Designing a minibinder for a Bacillales glutaredoxin family protein

The target is a glutaredoxin family protein from Bacillales.

Target sequence: MYELELYTHPLCSDCKESKAYLSEQNVAYTEYDVSQQPEKEADLKKLTGSRVVPGFVFQKQSLFGKLQKPIVFTGFERNQNEIQSLVQQIREGHP

Starting binder sequence: NNENYPYREPIKFEDKPENVQKAVEDAVEKAGLDEGELISKSAARLADHIYEGTLIYRRDDGILTITLIVAAMPGEEPIIIGFEPRLHQ

A model of the two together, with the target as the first chain:
Amino acid sequence: MYELELYTHPLCSDCKESKAYLSEQNVAYTEYDVSQQPEKEADLKKLTGSRVVPGFVFQKQSLFGKLQKPIVFTGFERNQNEIQSLVQQIREGHP
Amino acid sequence: NNENYPYREPIKFEDKPENVQKAVEDAVEKAGLDEGELISKSAARLADHIYEGTLIYRRDDGILTITLIVAAMPGEEPIIIGFEPRLHQ
Repeated sequence: MYELELYTHPLCSDCKESKAYLSEQNVAYTEYDVSQQPEKEADLKKLTGSRVVPGFVFQKQSLFGKLQKPIVFTGFERNQNEIQSLVQQIREGHP
Repeated sequence: NNENYPYREPIKFEDKPENVQKAVEDAVEKAGLDEGELISKSAARLADHIYEGTLIYRRDDGILTITLIVAAMPGEEPIIIGFEPRLHQ
């Protein structure tokens, strides 16, 4: 099962499209607005390697209590196929 | 020209703040898109603290145009709020 964190900015149109897509798919996610939380801007850079929003961070929760290395994407449109595949896994409850 | 940024002021690429220029270059490099011959750099100011950068690369598989929108509030690190590569064959 993947858990999704989405890093956004209020002026980012691809972020708005990402949220609309996730809402339409009924997929839960945690949103971090980097314009309001400077520490989340730093976390975005650390996790994805750049300050590009939207940042998608898919965390797989291990049965051993530690998260594995996340699967990350910078941008929605350019990664649409891979993101949609992982979102469908979340919707179907795949571990 | 788009609805989010109805005003667009063309500027020279080098007239963007240095941290904005670096953020653009880092994002393109991290995405692995700085391949081929860089044949054009252009920029615009879209609003206070909002910049557009456009890079055009000639590659073996066509012309790659990369448009980035950068929010660069004073005293803060820039955030790339738009990143749109488009390959024309």

All structures and binding outcomes here are predictions from modeled complexes, not measurements.

1. Would the binder mutant Lys30→Tyr/Phe83→Tyr be preferred over the starting design? No, the start is predicted to bind better. Position 30, in the first helix, trades target Gly49 for Ser50, Val52 and Thr74, while Tyr83 only grazes target Val52, against which Phe83 packed. Binder Asp26 gains a salt bridge to target Arg51, but Ile79 loses contact with that arginine. Looser packing may outweigh the gains.

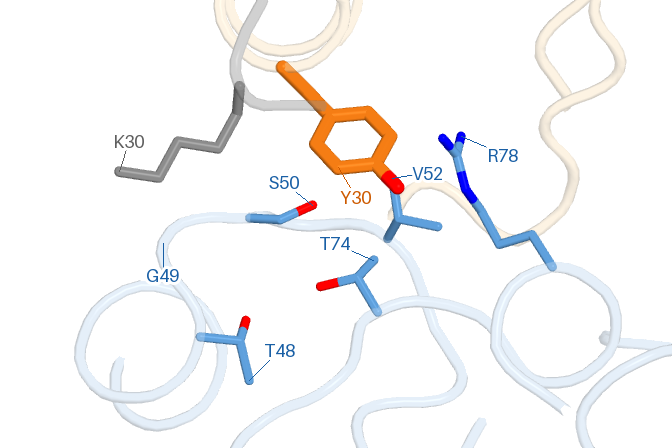
Lys30→Tyr near target Gly49, Ser50, Val52 and Thr74, with the old side chain gray, the new one orange and target residues blue. Throughout, dashed lines are the polar contacts of just the one model drawn; the description keeps to bonds found in a majority of the models.

2. Might Glu77→Asp/Ile80→Leu be expected to bind more poorly? Yes, far poorer binding is expected, with no reliable placement on the target. In the start, binder loop residue Glu77 rests against target Arg51, and Ile80, in the fourth strand, pairs its backbone with target Arg51 and Val53. Leucine lacks isoleucine's strand-favoring beta branch, which may matter here.

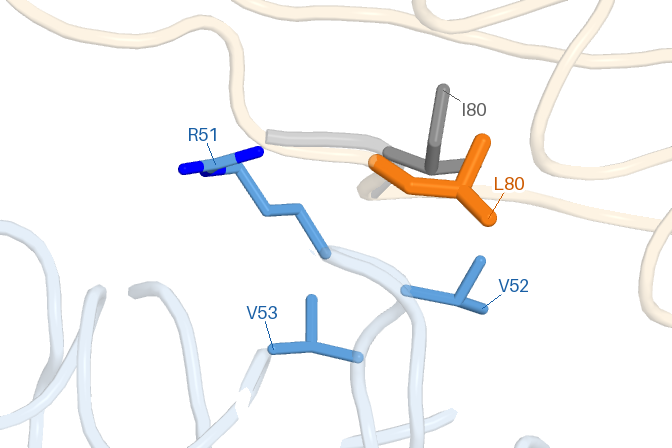
Ile80→Leu, overlaid on the earlier pose, beside target Arg51, Val52 and Val53.

3. Would Ile80→Asn/Ile81→Tyr disrupt binding? Yes, predicted binding is severely disrupted, and the pose is uncertain. Binder Ile81 ordinarily nestles among target His9, Leu11, Cys12 and Val53. Tyrosine may crowd that space, while polar Asn80 seems a poor partner for target Val52.

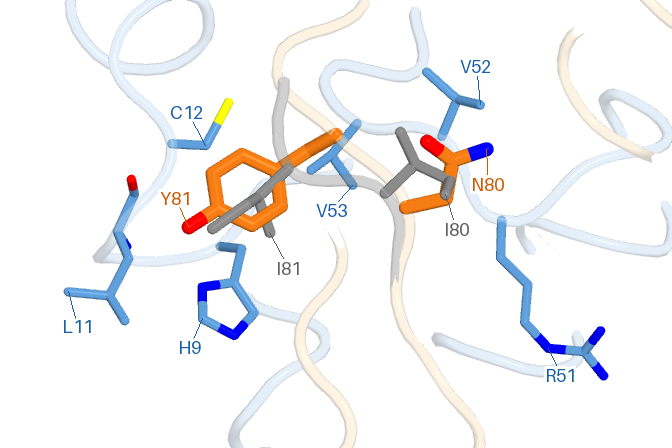
Ile80→Asn/Ile81→Tyr, overlaid on the earlier pose, near target Leu11, Cys12 and Val52.

4. Can Leu33→Glu/Leu38→Ile/Pro85→Glu be regarded as beneficial? No, it is predicted to be highly detrimental, leaving no convincing complex. None of the replaced binder residues touches the target consistently, so the contacts do not explain this result.

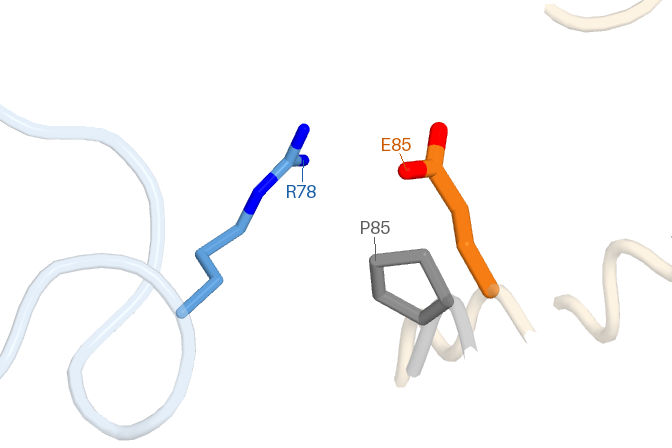
Pro85→Glu with target Arg78.

5. Would Ile79→Tyr/Ile81→Leu/Glu84→His be preferred over the best design so far? No, the start is predicted to bind far better, and the mutant has no dependable pose. Binder Ile79 fits among target His9, Val34, Glu41, Arg51 and Val53. Reshaping both isoleucines probably costs more than any relief from removing binder Glu84's negative charge near target Glu77.

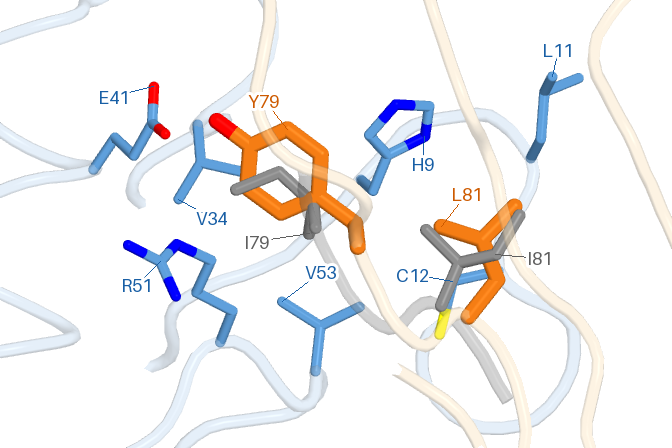
Ile79→Tyr/Ile81→Leu among target His9, Leu11, Val34 and Val53.

6. Might Ile11→Glu/Phe83→Val bind more poorly? Yes, much poorer binding is expected, and the docking is unclear. Valine may be too short to replace binder Phe83 against target Val52. Binder Ile11 has no steady target contact, though a charge there could unsettle the fold.

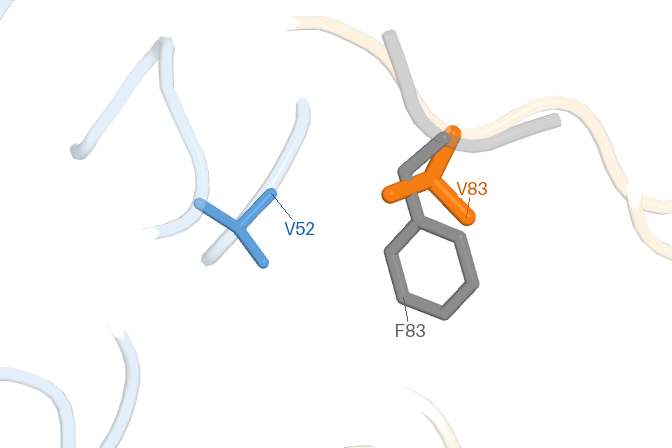
Phe83→Val, overlaid on the earlier pose, beside target Val52.

7. Would Lys30→Leu/Glu77→His/Ile79→Gln disrupt binding? Yes, modeled binding suffers greatly, and no trustworthy arrangement emerges. Binder Lys30 and Glu77 touched target Gly49 and Arg51, respectively. Putting a polar amide where Ile79 met target Val34 and Val53 is a plausible cause, though it is not tested alone.

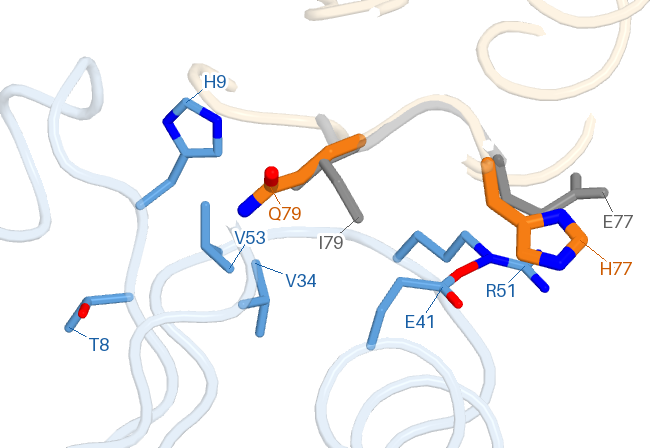
Glu77→His/Ile79→Gln, overlaid on the earlier pose, near target Val34, Glu41 and Arg51.

8. Can Tyr5→Phe/Glu77→Tyr/Phe83→Tyr be considered beneficial? No, it is computed to be strongly detrimental, with the pose unresolved. Phe5 lacks the hydroxyl with which binder Tyr5 could bond to the backbone of target Leu11. The new tyrosines may also fit poorly where their predecessors met target Arg51 and Val52.

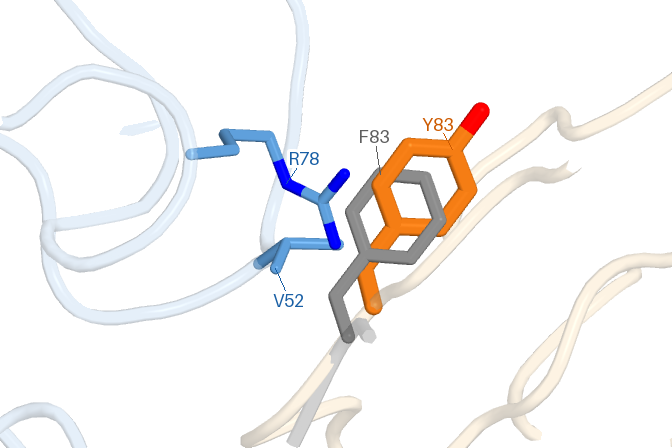
Phe83→Tyr beside target Val52 and Arg78.

9. Would Lys30→His/Glu77→Asn be preferred over the best design so far? Yes, it is predicted to bind far better. His30 keeps the contact with target Gly49, adds Ser50 and hydrogen-bonds to the Thr48 backbone. Asn77 still touches target Arg51 and now hydrogen-bonds to target Glu41, which a neutral amide should suit better than another acid. Either substitution could drive the gain, and both are carried forward.

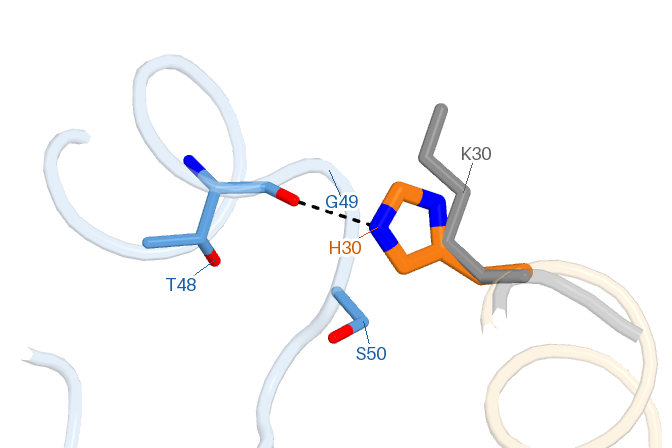
Lys30→His beside target Thr48, Gly49 and Ser50.

10. Might Glu76→Asp/Ile79→Tyr/Ile80→Gln be expected to bind more poorly? Yes, it should bind far more poorly, and its placement is unreliable. Asp76 shortens a binder loop residue that touched target Ser35. The likelier trouble is in the fourth strand, where a bulky ring and a polar amide replace isoleucines facing the target's valines.

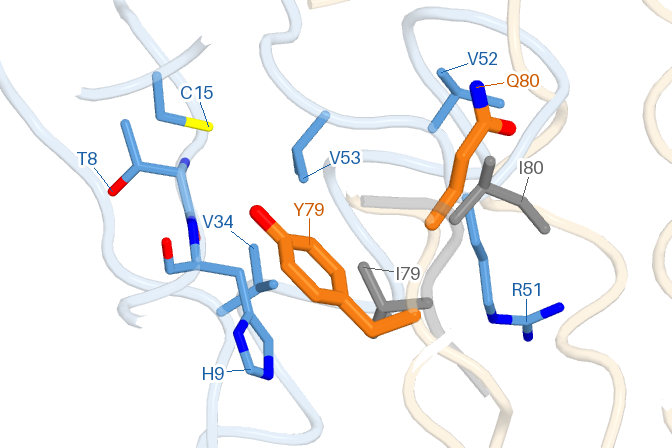
Ile79→Tyr/Ile80→Gln, overlaid on the earlier pose, near target Val34, Val52 and Val53.

11. Would Ile50→Val/Pro74→Asp disrupt binding? No, predicted binding looks undisturbed. Position 50, in the binder's second strand, only brushes target Leu11 with either side chain, and loop position 74 makes no lasting contact. Binder Glu76 picks up target Gln36 without evident benefit, and neither substitution is kept.

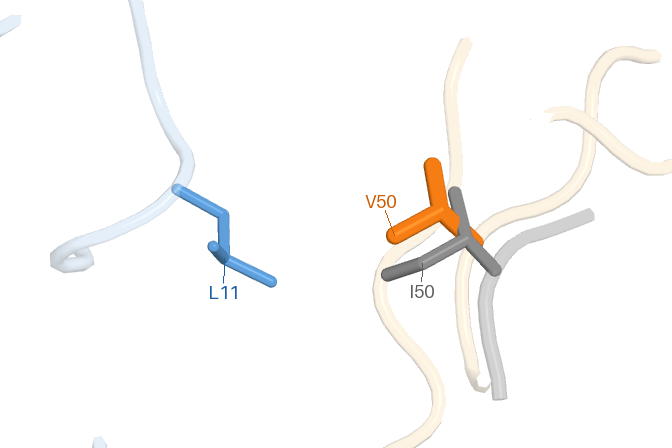
Ile50→Val beside target Leu11.

12. Can Glu76→Gln/Ile80→Leu be regarded as beneficial? No, it is predicted to be detrimental. Gln76 hydrogen-bonds to the backbone of target Ser35, and Leu80 preserves the backbone pairing and the packing against target Arg51 and Val52. Binder His30 loses touch with target Ser50, which suggests a subtle shift, but the contacts explain little more.

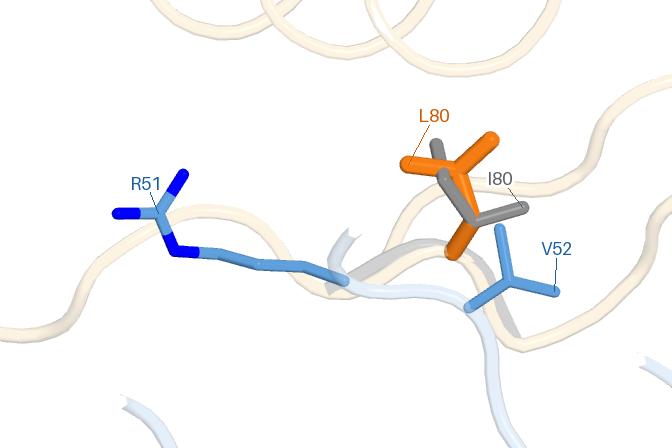
Ile80→Leu beside target Arg51 and Val52.

13. Would Asn77→Leu/Ile81→Gln/Phe83→Tyr be preferred for engaging the target? No, the best design so far is predicted to bind far better, and the mutant finds no clear pose. Leucine's side chain cannot hydrogen-bond to target Glu41, Gln81 brings polarity to a largely nonpolar patch, and Tyr83 adds a hydroxyl near target Val52 and Arg78. Each could contribute.

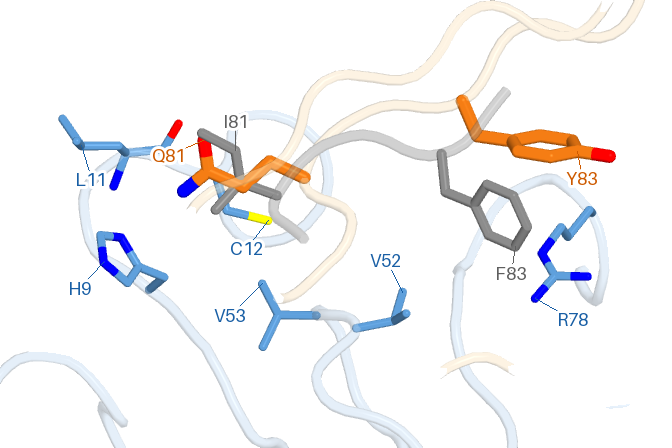
Ile81→Gln/Phe83→Tyr, overlaid on the earlier pose, near target Leu11, Val52 and Arg78.

14. Might Glu76→Leu/Ile80→Tyr bind more poorly? Yes, far poorer binding is expected. Tyr80 retains the backbone bonds to target Arg51 and Val53, but binder Phe83 loses target Val52, and Leu76 scarcely reaches target Ser35. The large ring at 80 may disturb neighboring packing even with the pairing intact.

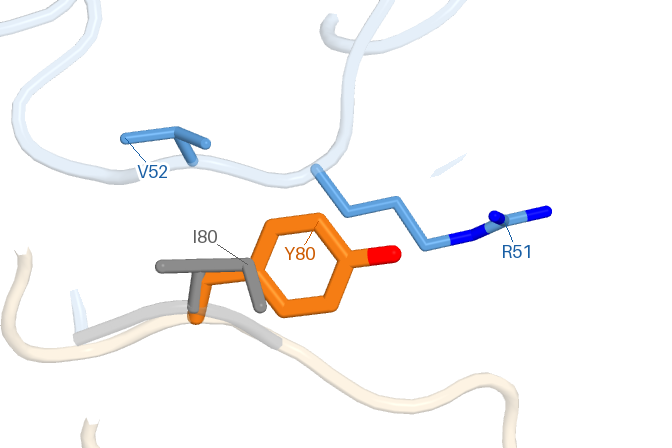
Ile80→Tyr beside target Arg51 and Val52.

15. Would His30→Lys/Met73→Glu disrupt binding? Yes, computed binding falls sharply, with no well-defined complex. Restoring lysine removes the ring that bonded to target Thr48, while Glu73 places a charge where methionine skimmed target His9 and Leu11. This fits a useful role for His30 without proving it.

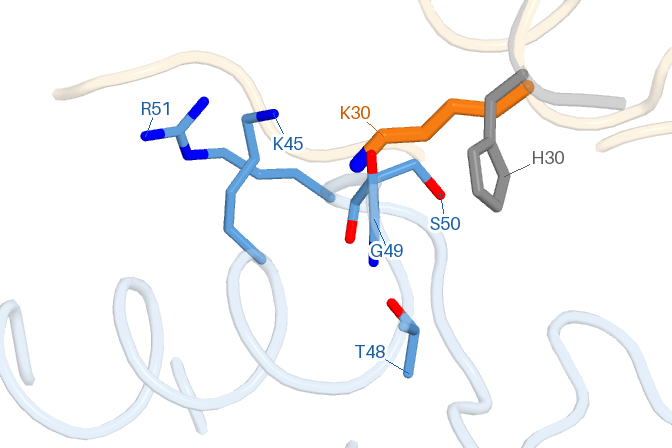
His30→Lys, overlaid on the earlier pose, near target Thr48, Gly49 and Ser50.

16. Can Tyr5→Phe/Glu76→Arg/Glu84→Arg be considered beneficial? Yes, it is predicted to improve binding. Where Glu76 simply touched target Ser35, Arg76 bonds to the backbones of target Val34 and Ser35, lies against Pro38 and forms a salt bridge with Glu41. Position 84, previously without a steady partner, now hydrogen-bonds to target Ser13 and pairs with Asp14. Phe5 settles against target Leu11, which Tyr5 only grazed. Binder Glu3, Asn4 and Arg86 gain polar links to target Lys16, Leu11 and Glu77, respectively, although Ile79 loses target His9 and Arg51. Better charge matching probably helps, and all three substitutions are carried forward.

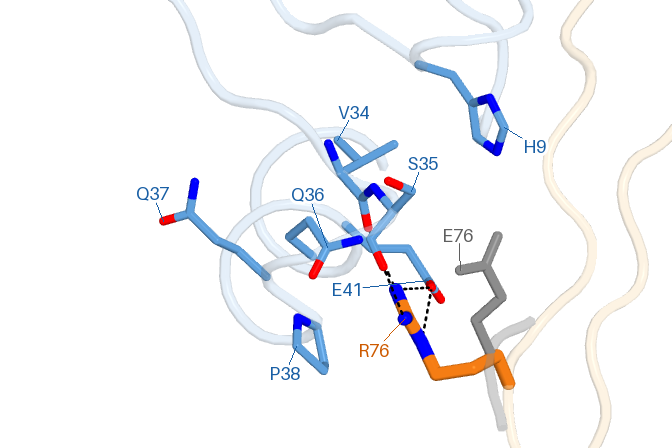
Glu76→Arg among target Val34, Ser35, Pro38 and Glu41.

17. Would Glu3→Asp/Ile81→Gln/Arg86→Leu be preferred over the best design so far? No, it is predicted to bind far worse, and its position on the target is uncertain. Leu86 cannot form the salt bridge to target Glu77, shorter Asp3 may miss target Lys16, and Gln81 again seems ill suited to target Leu11 and Val53.

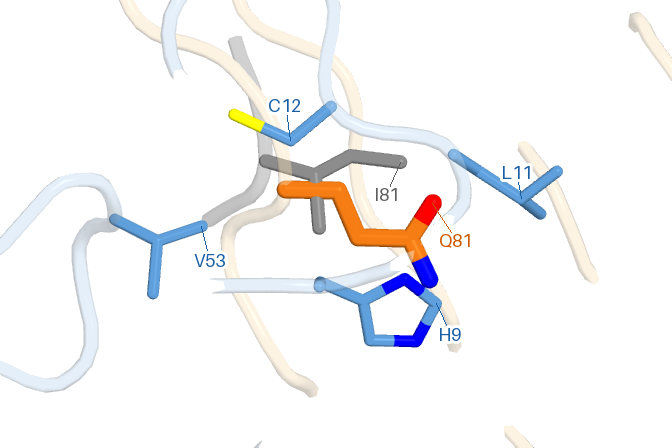
Ile81→Gln among target His9, Leu11, Cys12 and Val53.

The best design overall is mutant 16, which carries Tyr5→Phe/Lys30→His/Glu76→Arg/Glu77→Asn/Glu84→Arg. It is predicted to bind far better than the start, with a confidently modeled interface.

Final binder sequence: NNENFPYREPIKFEDKPENVQKAVEDAVEHAGLDEGELISKSAARLADHIYEGTLIYRRDDGILTITLIVAAMPGRNPIIIGFRPRLHQ

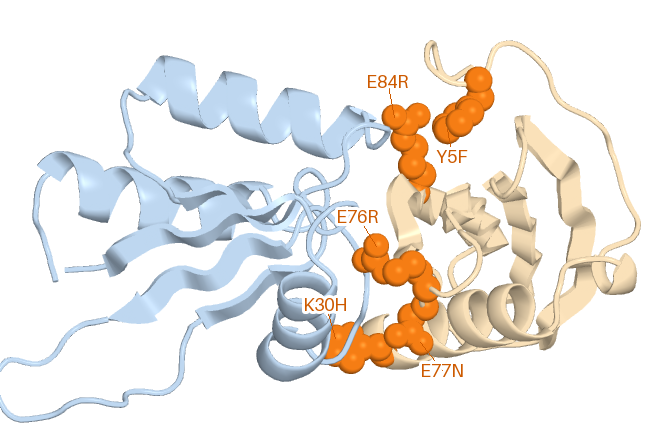
The final complex, with the target pale blue, the binder pale orange and side chains that differ from the start as orange spheres.

The predictions favor a binder anchored by its fourth strand. Ile80 pairs with the backbone of target Arg51 and Val53, while Ile79, Ile81 and Phe83 cover the nonpolar surface formed by target Leu11, Cys12, Val34, Val52 and Val53. Binder Phe5 adds packing against target Leu11. Every mutant altering position 79, 80, 81 or 83 is predicted to bind worse, although none changes one alone, so polar groups, tyrosine and even conservative swaps are best avoided there.

Around this core, the predictions favor hydrogen-bond donors and complementary charges: His30 for the backbone of target Thr48, Arg76 and Asn77 for target Glu41, Arg84 for target Asp14, Arg86 for target Glu77, and Glu3 for target Lys16. Acidic binder side chains facing the target's own acids appear less suitable.